# A helical minibinder against TnpV

The binder covers a largely helical surface of TnpV, a transposon-encoded protein from Ruminococcus. Two stretches of helix and the turns between them present leucines, methionines and a phenylalanine, bordered by charged side chains.

Target sequence: MEKNKDKIVIGQYGRMKELYLKYNKPKEYRRMVKEDELNSFLHKIDIIASEMEEDLAVRLAKGSGLTEEIKNTDPERWIGLMNNFRMCAREMVIKDIIEE

Starting binder, 85 residues: MKKMKSSERVFAFLEELQDYLNELKKEAKTLGPEEVKKALKEKIEELLEEFGLEDYKMLREAMFEFADLYAEELKRKIEEEEKKQ

Backbone model:
Amino acid sequence: MEKNKDKIVIGQYGRMKELYLKYNKPKEYRRMVKEDELNSFLHKIDIIASEMEEDLAVRLAKGSGLTEEIKNTDPERWIGLMNNFRMCAREMVIKDIIEE
Amino acid sequence: MKKMKSSERVFAFLEELQDYLNELKKEAKTLGPEEVKKALKEKIEELLEEFGLEDYKMLREAMFEFADLYAEELKRKIEEEEKKQ
Repeated sequence: MEKNKDKIVIGQYGRMKELYLKYNKPKEYRRMVKEDELNSFLHKIDIIASEMEEDLAVRLAKGSGLTEEIKNTDPERWIGLMNNFRMCAREMVIKDIIEE
Repeated sequence: MKKMKSSERVFAFLEELQDYLNELKKEAKTLGPEEVKKALKEKIEELLEEFGLEDYKMLREAMFEFADLYAEELKRKIEEEEKKQ
């Protein structure tokens, strides 16, 4: 059986989590490297974090109540608002998933 | 017991803000855009503190931008109604 690390693509959240583990939880980091579990774990983190970001961004947009009118009348401004909400979601994901 | 996760606190924050906004909409034209903006920002600050979300600076900035945009849209609607009269 090949260890195929190149097969698992690690995104930005996985890279952030790796750095956090390396400097803040070094025993756990070294154990995962030794047991060849790190890439699989970081891939799961990527999936969980990306799904949480999208869910939060969608809920922030819906919770504002403003976006439906602007979406129809000024779609460029609506895109800007959605980007702001995605940035908010990213901040929360980093705090909740990455820096835990 | 354990604290709610940040995501759960944000969802509660949004629910209370939406409830407040629904009530505020009933008085929005009477108050006018500047008073509505002030009331929204004060409520946002209150809710951020209530749900322990003060450290999320981007959330605060996004919510304040929402308050600004809401007030701008309210002003536009009032001016359009005045032109029709």

All structures here are computed models, and the binding outcomes are predictions drawn from them. Each candidate is built on, and compared with, the incumbent, the best design so far. Mutated residues are the binder's, and the partners they contact are the target's.

## The N-terminal end and helix 3

The first candidate is K5P, at a loop lysine that only grazes target D96. The predicted effect is to leave binding about as it is. Proline also grazes D96, suggesting that the lysine's charge contributes little, and the starting design remains the incumbent.

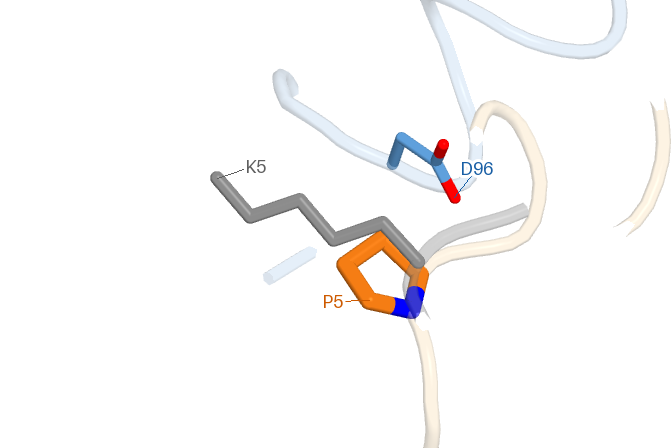
K5P beside target D96, with the old side chain gray, the new one orange and target residues blue. Throughout, dashed lines are the polar contacts of just the one model drawn; the description keeps to bonds found in a majority of the models.

Next come F66Y, L69K, E72Q and K77R in helix 3. F66 rests on target S64 and L66, and L69 on target R77 and L81, while E72 and K77 form salt bridges with target R77 and E69. This variant is predicted to bind less avidly and is dropped. Its placement is too uncertain to read contacts, though replacing a leucine with lysine near an arginine could be costly.

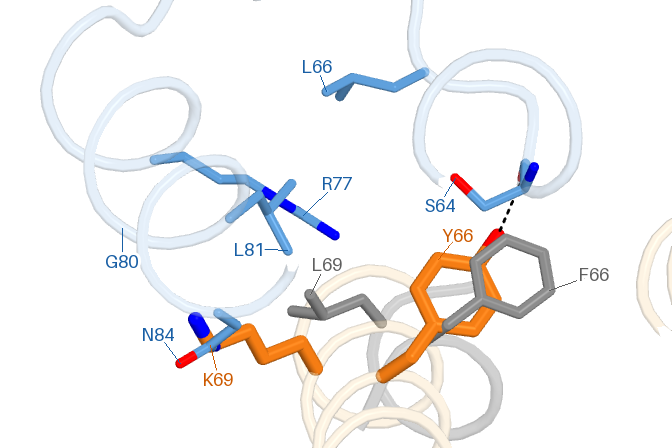
L69K and F66Y with target S64, L66, R77 and L81.

## Both flanks and the central groove

F11I changes a helix 1 residue lying against target L56 and R59, and D55E lengthens a loop residue that just reaches E91 and K95. The pair shows greatly improved predicted binding and becomes the incumbent. I11 keeps the R59 contact, and E55 forms a salt bridge with K95. Either the smaller hydrophobe or the longer acid could be responsible.

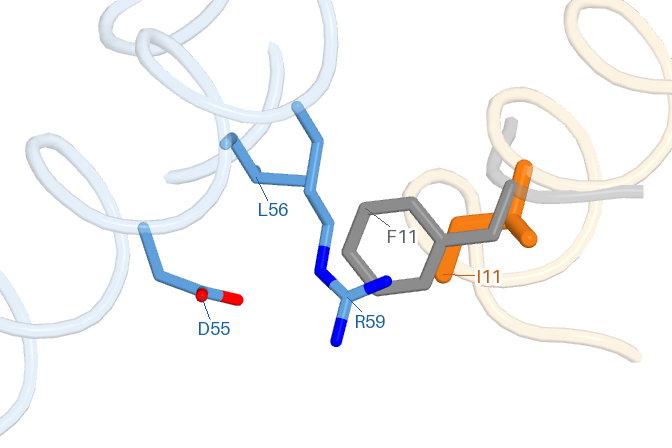
F11I with target D55, L56 and R59.

F66A removes a helix 3 ring that now leans on target S64. Here the mutation raises predicted binding sharply, and it is kept. Alanine only brushes S64 and L81, while binder M58 regains contact with C88. I infer that the ring crowds the target, and that removing it lets the helix settle.

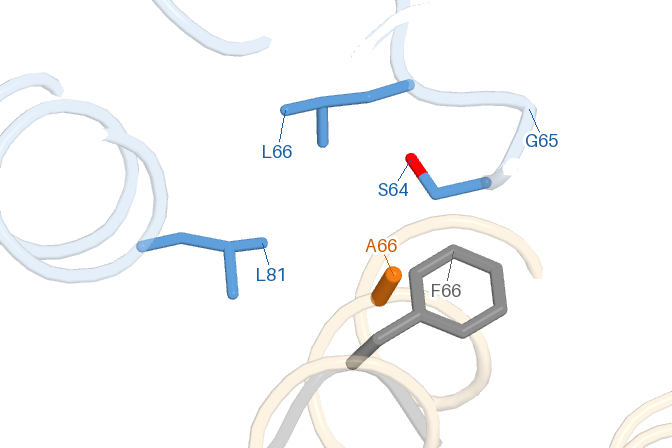
F66A with target S64, G65, L66 and L81.

Consider L21E with L59A, where L21 in helix 1 skims target G65 and L59 in helix 3 sits on C88. Together they are predicted to worsen binding greatly, so the incumbent stays. E21 hardly meets G63 and S64, A59 still touches C88, and binder E55 ends up near the like-charged E91. Losing two leucines may undermine the binder's own packing.

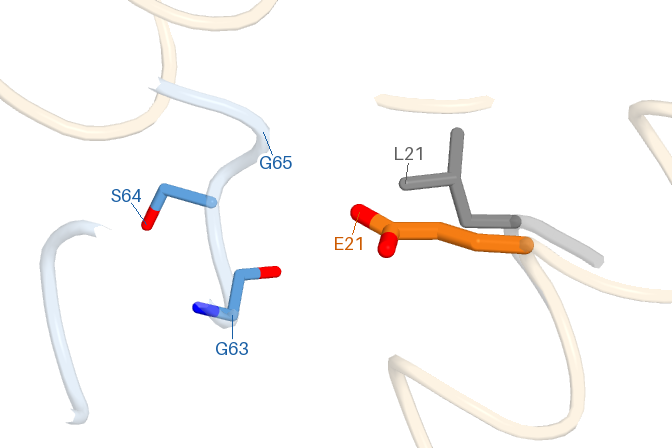
L21E with target G63, S64 and G65.

The next candidate combines S6L, A62V, L69V and E73F. S6 touches target M92 and makes a backbone hydrogen bond to D96. In helix 3, A62 meets F85, L69 meets I70 and R77, and E73 lies near the target's acidic E69. The set is expected to benefit binding and becomes the incumbent.

L6 adds packing against K95, V62 spans N84, F85 and C88, V69 contacts L66, R77 and L81, and F73 covers E69 and I70. Broader nonpolar contact and relief of charge repulsion plausibly outweigh the loss of binder E55's salt bridge, but no single mutation can take the credit.

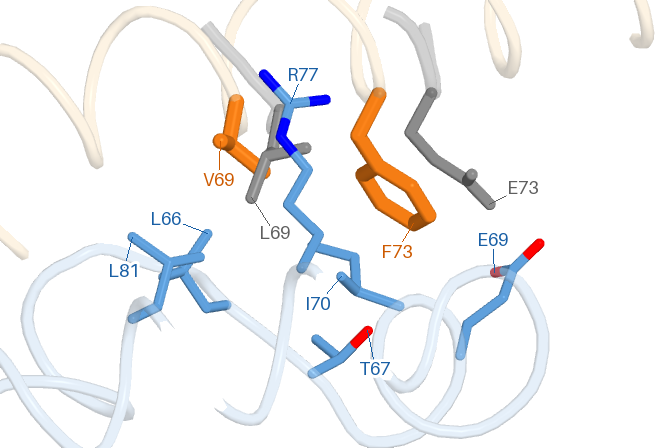
L69V and E73F with target L66, E69, I70, R77 and L81.

## Helix 1 and its neighbours

Now take I11Y, L14K, Y70R and E72Y. I11 lies on target L56 and R59, L14 on R59, L60 and G63, and Y70 on G65, while E72 pairs with R77. Their predicted effect is to weaken binding greatly, and they are discarded. Y11 loses L56, K14 trades L60 for K62, and R70 stays on G65, while Y72 makes no stable contact. Lost leucine packing and a broken salt bridge could both contribute.

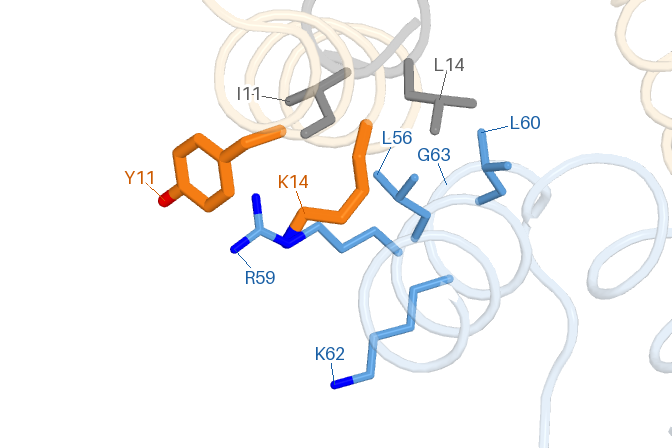
L14K and I11Y with target L56, R59, L60, K62 and G63.

L17F, E27K, G32S and A66F follow. L17 grazes target G63, E27 and G32 have no lasting partners, and A66 lightly touches S64, L66, L81 and F85. This variant is expected to bind far less avidly and is set aside. F17 reaches S64 and F66 presses against S64, G65, L66 and L81, but binder I11, L21 and V69 each lose a contact. That fits crowding at position 66, although the other mutations may contribute.

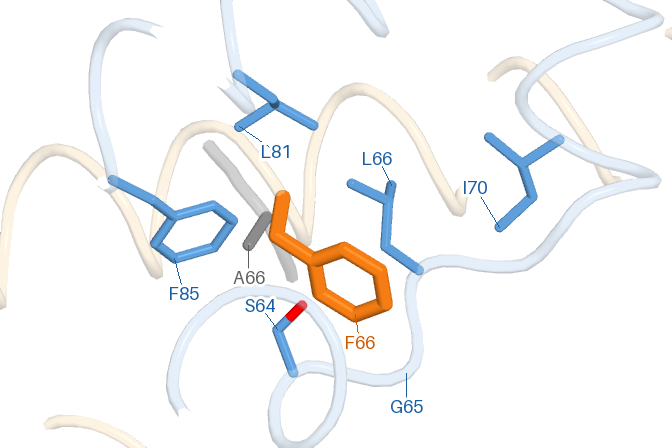
A66F with target S64, G65, L66, L81 and F85.

L14H and L21M replace the leucines resting on target R59, L60 and G63, and on S64, respectively. The variant shows much reduced predicted binding and is not kept. M21 retains S64, while H14 hydrogen-bonds to the backbone of R59 and G63 but leaves L60. Those bonds seem a poor exchange for nonpolar packing.

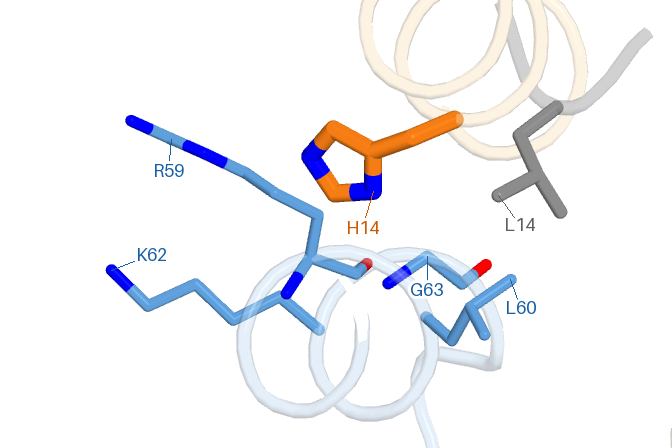
L14H with target R59, L60, K62 and G63.

L6A shortens the helix 1 leucine that lies across target M92 and K95. Here predicted binding falls steeply, so leucine stays. Alanine keeps M92 and the backbone bond to D96 but no longer reaches K95, suggesting that the side chain's extra nonpolar surface matters.

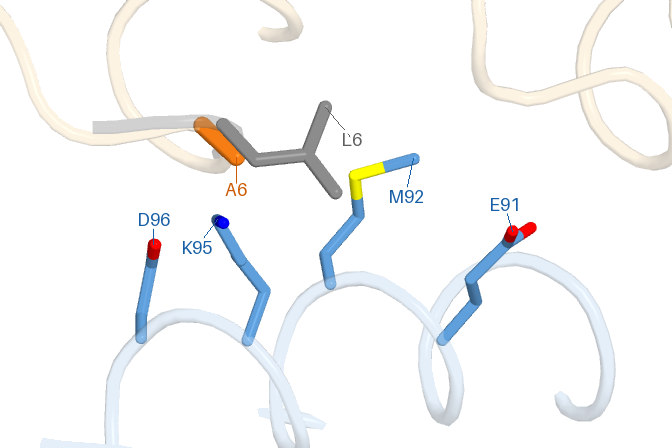
L6A with target E91, M92, K95 and D96.

## The periphery and the patch around target C88

Consider R76K, at a helix 3 residue with no steady partner. It tends to worsen predicted binding and is dropped. Lysine grazes target T73, while binder L21, V69 and Y70 lose contacts with the S64 to L66 turn. The cost may be indirect.

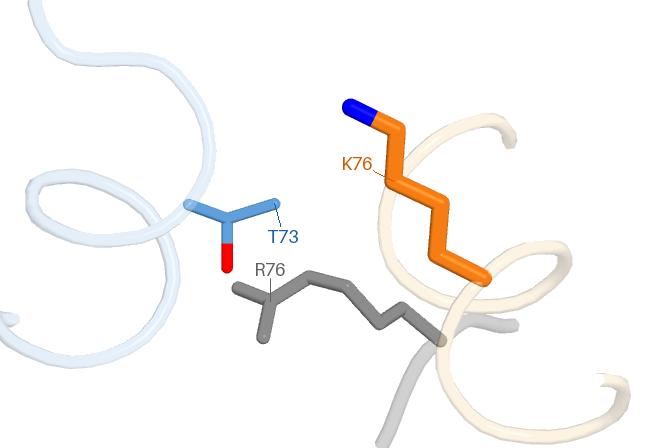
R76K near target T73, with the old binder laid onto the new pose.

L31M alters a loop residue away from the interface. It is predicted to be detrimental to binding, and the incumbent stands. Methionine makes no stable contact either, so nothing local explains the result, though binder L6 loses K95 and its bond to D96.

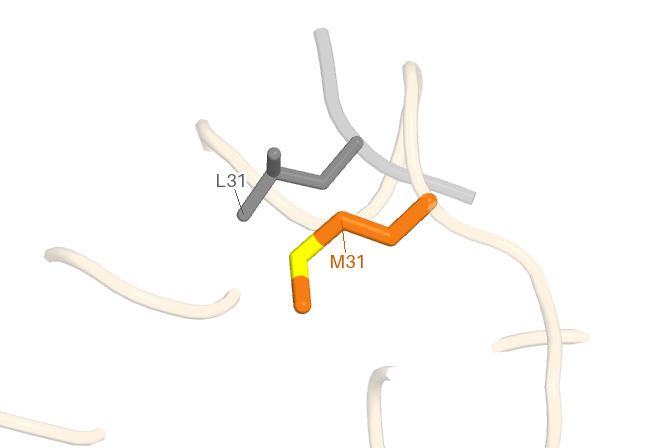
L31M, with no target residue close enough to draw.

M58S replaces a helix 3 methionine lying on target M87 and C88. Its predicted effect is to weaken binding, so it is not adopted. Serine keeps C88 and hydrogen-bonds to E91 but loses M87, and the new bond apparently cannot repay that packing.

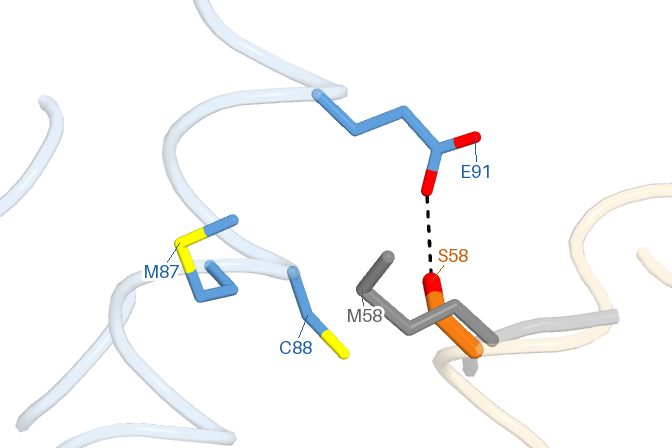
M58S with target M87, C88 and E91.

Y56M, R60H, V62A and A66F come together. Y56 rests on target E91, R60 has no regular partner, V62 covers N84, F85 and C88, and A66 skims S64, L66, L81 and F85. The variant is predicted to bind far less avidly and is discarded. The model cannot place it reliably, so any blame on less bulk at 62 or more at 66 is conjecture.

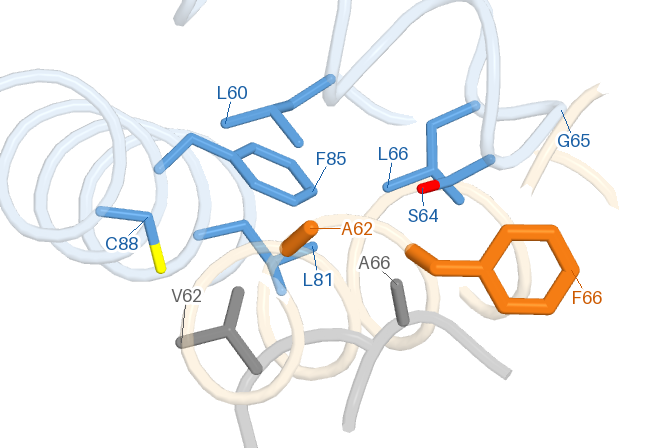
V62A and A66F near target S64, L66, L81, F85 and C88, with the variant laid onto the earlier design's pose.

E42D shortens a helix 2 acid with no stable target contact. The variant shows reduced predicted binding and is dropped. Aspartate has no partner either, and binder L6 again loses K95 and its D96 bond. Aspartate's lower helix propensity might matter, but local contacts offer no explanation.

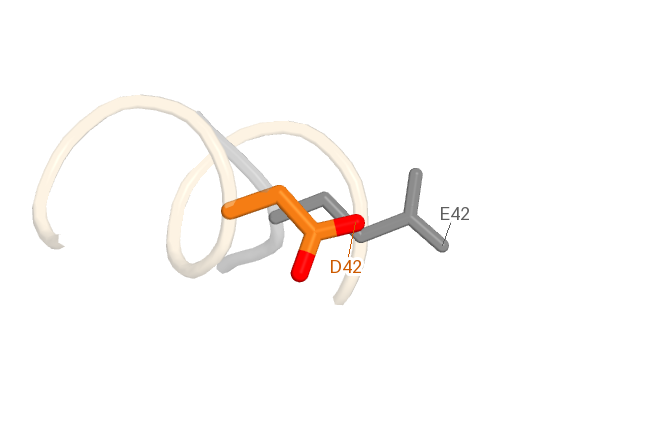
E42D, with no target residue close enough to draw.

## Across the two binding helices

Next are L6M, L14E, Q18D and Y56H. L6 contacts target M92, K95 and D96, L14 covers R59, L60 and G63, Q18 grazes G63, and Y56 meets E91. Here predicted binding drops sharply, leaving the incumbent in place. M6 keeps its partners, E14 and D18 form salt bridges with R59 and K62, and H56 hydrogen-bonds to E91. Position 14 again loses L60, and the new polar pairs apparently do not compensate.

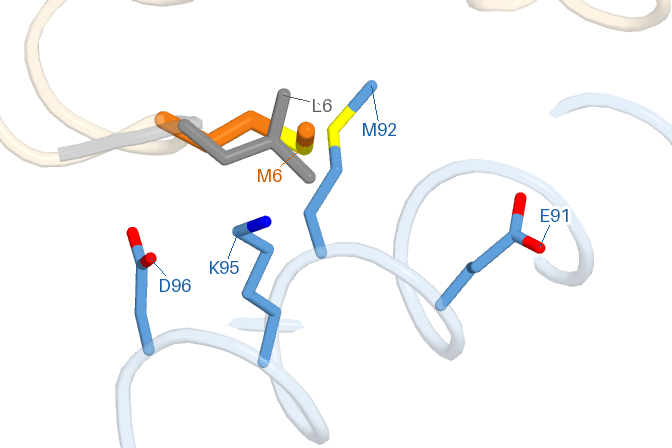
L6M with target E91, M92, K95 and D96.

Consider L14S, L21Y, M58V and V62Q. L14 lies on target R59, L60 and G63, L21 on S64, M58 on M87 and C88, and V62 on N84, F85 and C88. The set is predicted to worsen binding greatly and is not kept. S14 and Y21 hydrogen-bond to the target backbone and Q62 to N84, but S14 misses L60 and V58 misses M87. Lost nonpolar packing is again a plausible cause.

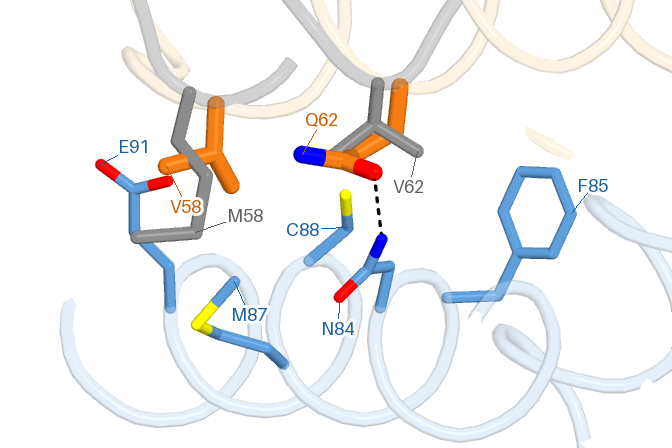
V62Q and M58V with target N84, F85, M87, C88 and E91.

## What the TnpV surface wants

The best design carries S6L, F11I, D55E, A62V, F66A, L69V and E73F. Its modelled interface is confident, and it is predicted to bind far better than the start.

Final binder: MKKMKLSERVIAFLEELQDYLNELKKEAKTLGPEEVKKALKEKIEELLEEFGLEEYKMLREVMFEAADVYAEFLKRKIEEEEKKQ

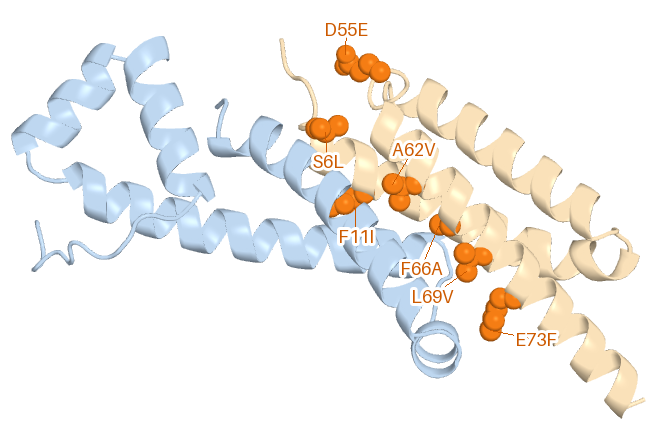
The final complex, with the target pale blue, the binder pale orange and side chains that differ from the start as orange spheres.

The predictions favor nonpolar side chains along helices 1 and 3. Single mutations give the clearest evidence: leucine at binder position 6 against target M92 and K95, methionine at 58 against M87 and C88, and a small alanine at 66 beside S64 and L81.

Combined mutations more tentatively support I11 against target L56 and R59, L14 against L60, V62 against F85 and C88, V69 against L66 and L81, and F73 over I70. Binder S7, E65 and E72 supply polar contacts to target D96, N84 and R77, respectively.

The predictions disfavor an aromatic ring at binder position 66, and every candidate with a polar or charged residue at 14 fares much worse, although none tests that change alone. They also argue against trading hydrophobic packing for hydrogen bonds or salt bridges, and against assuming that conservative changes outside the interface are free.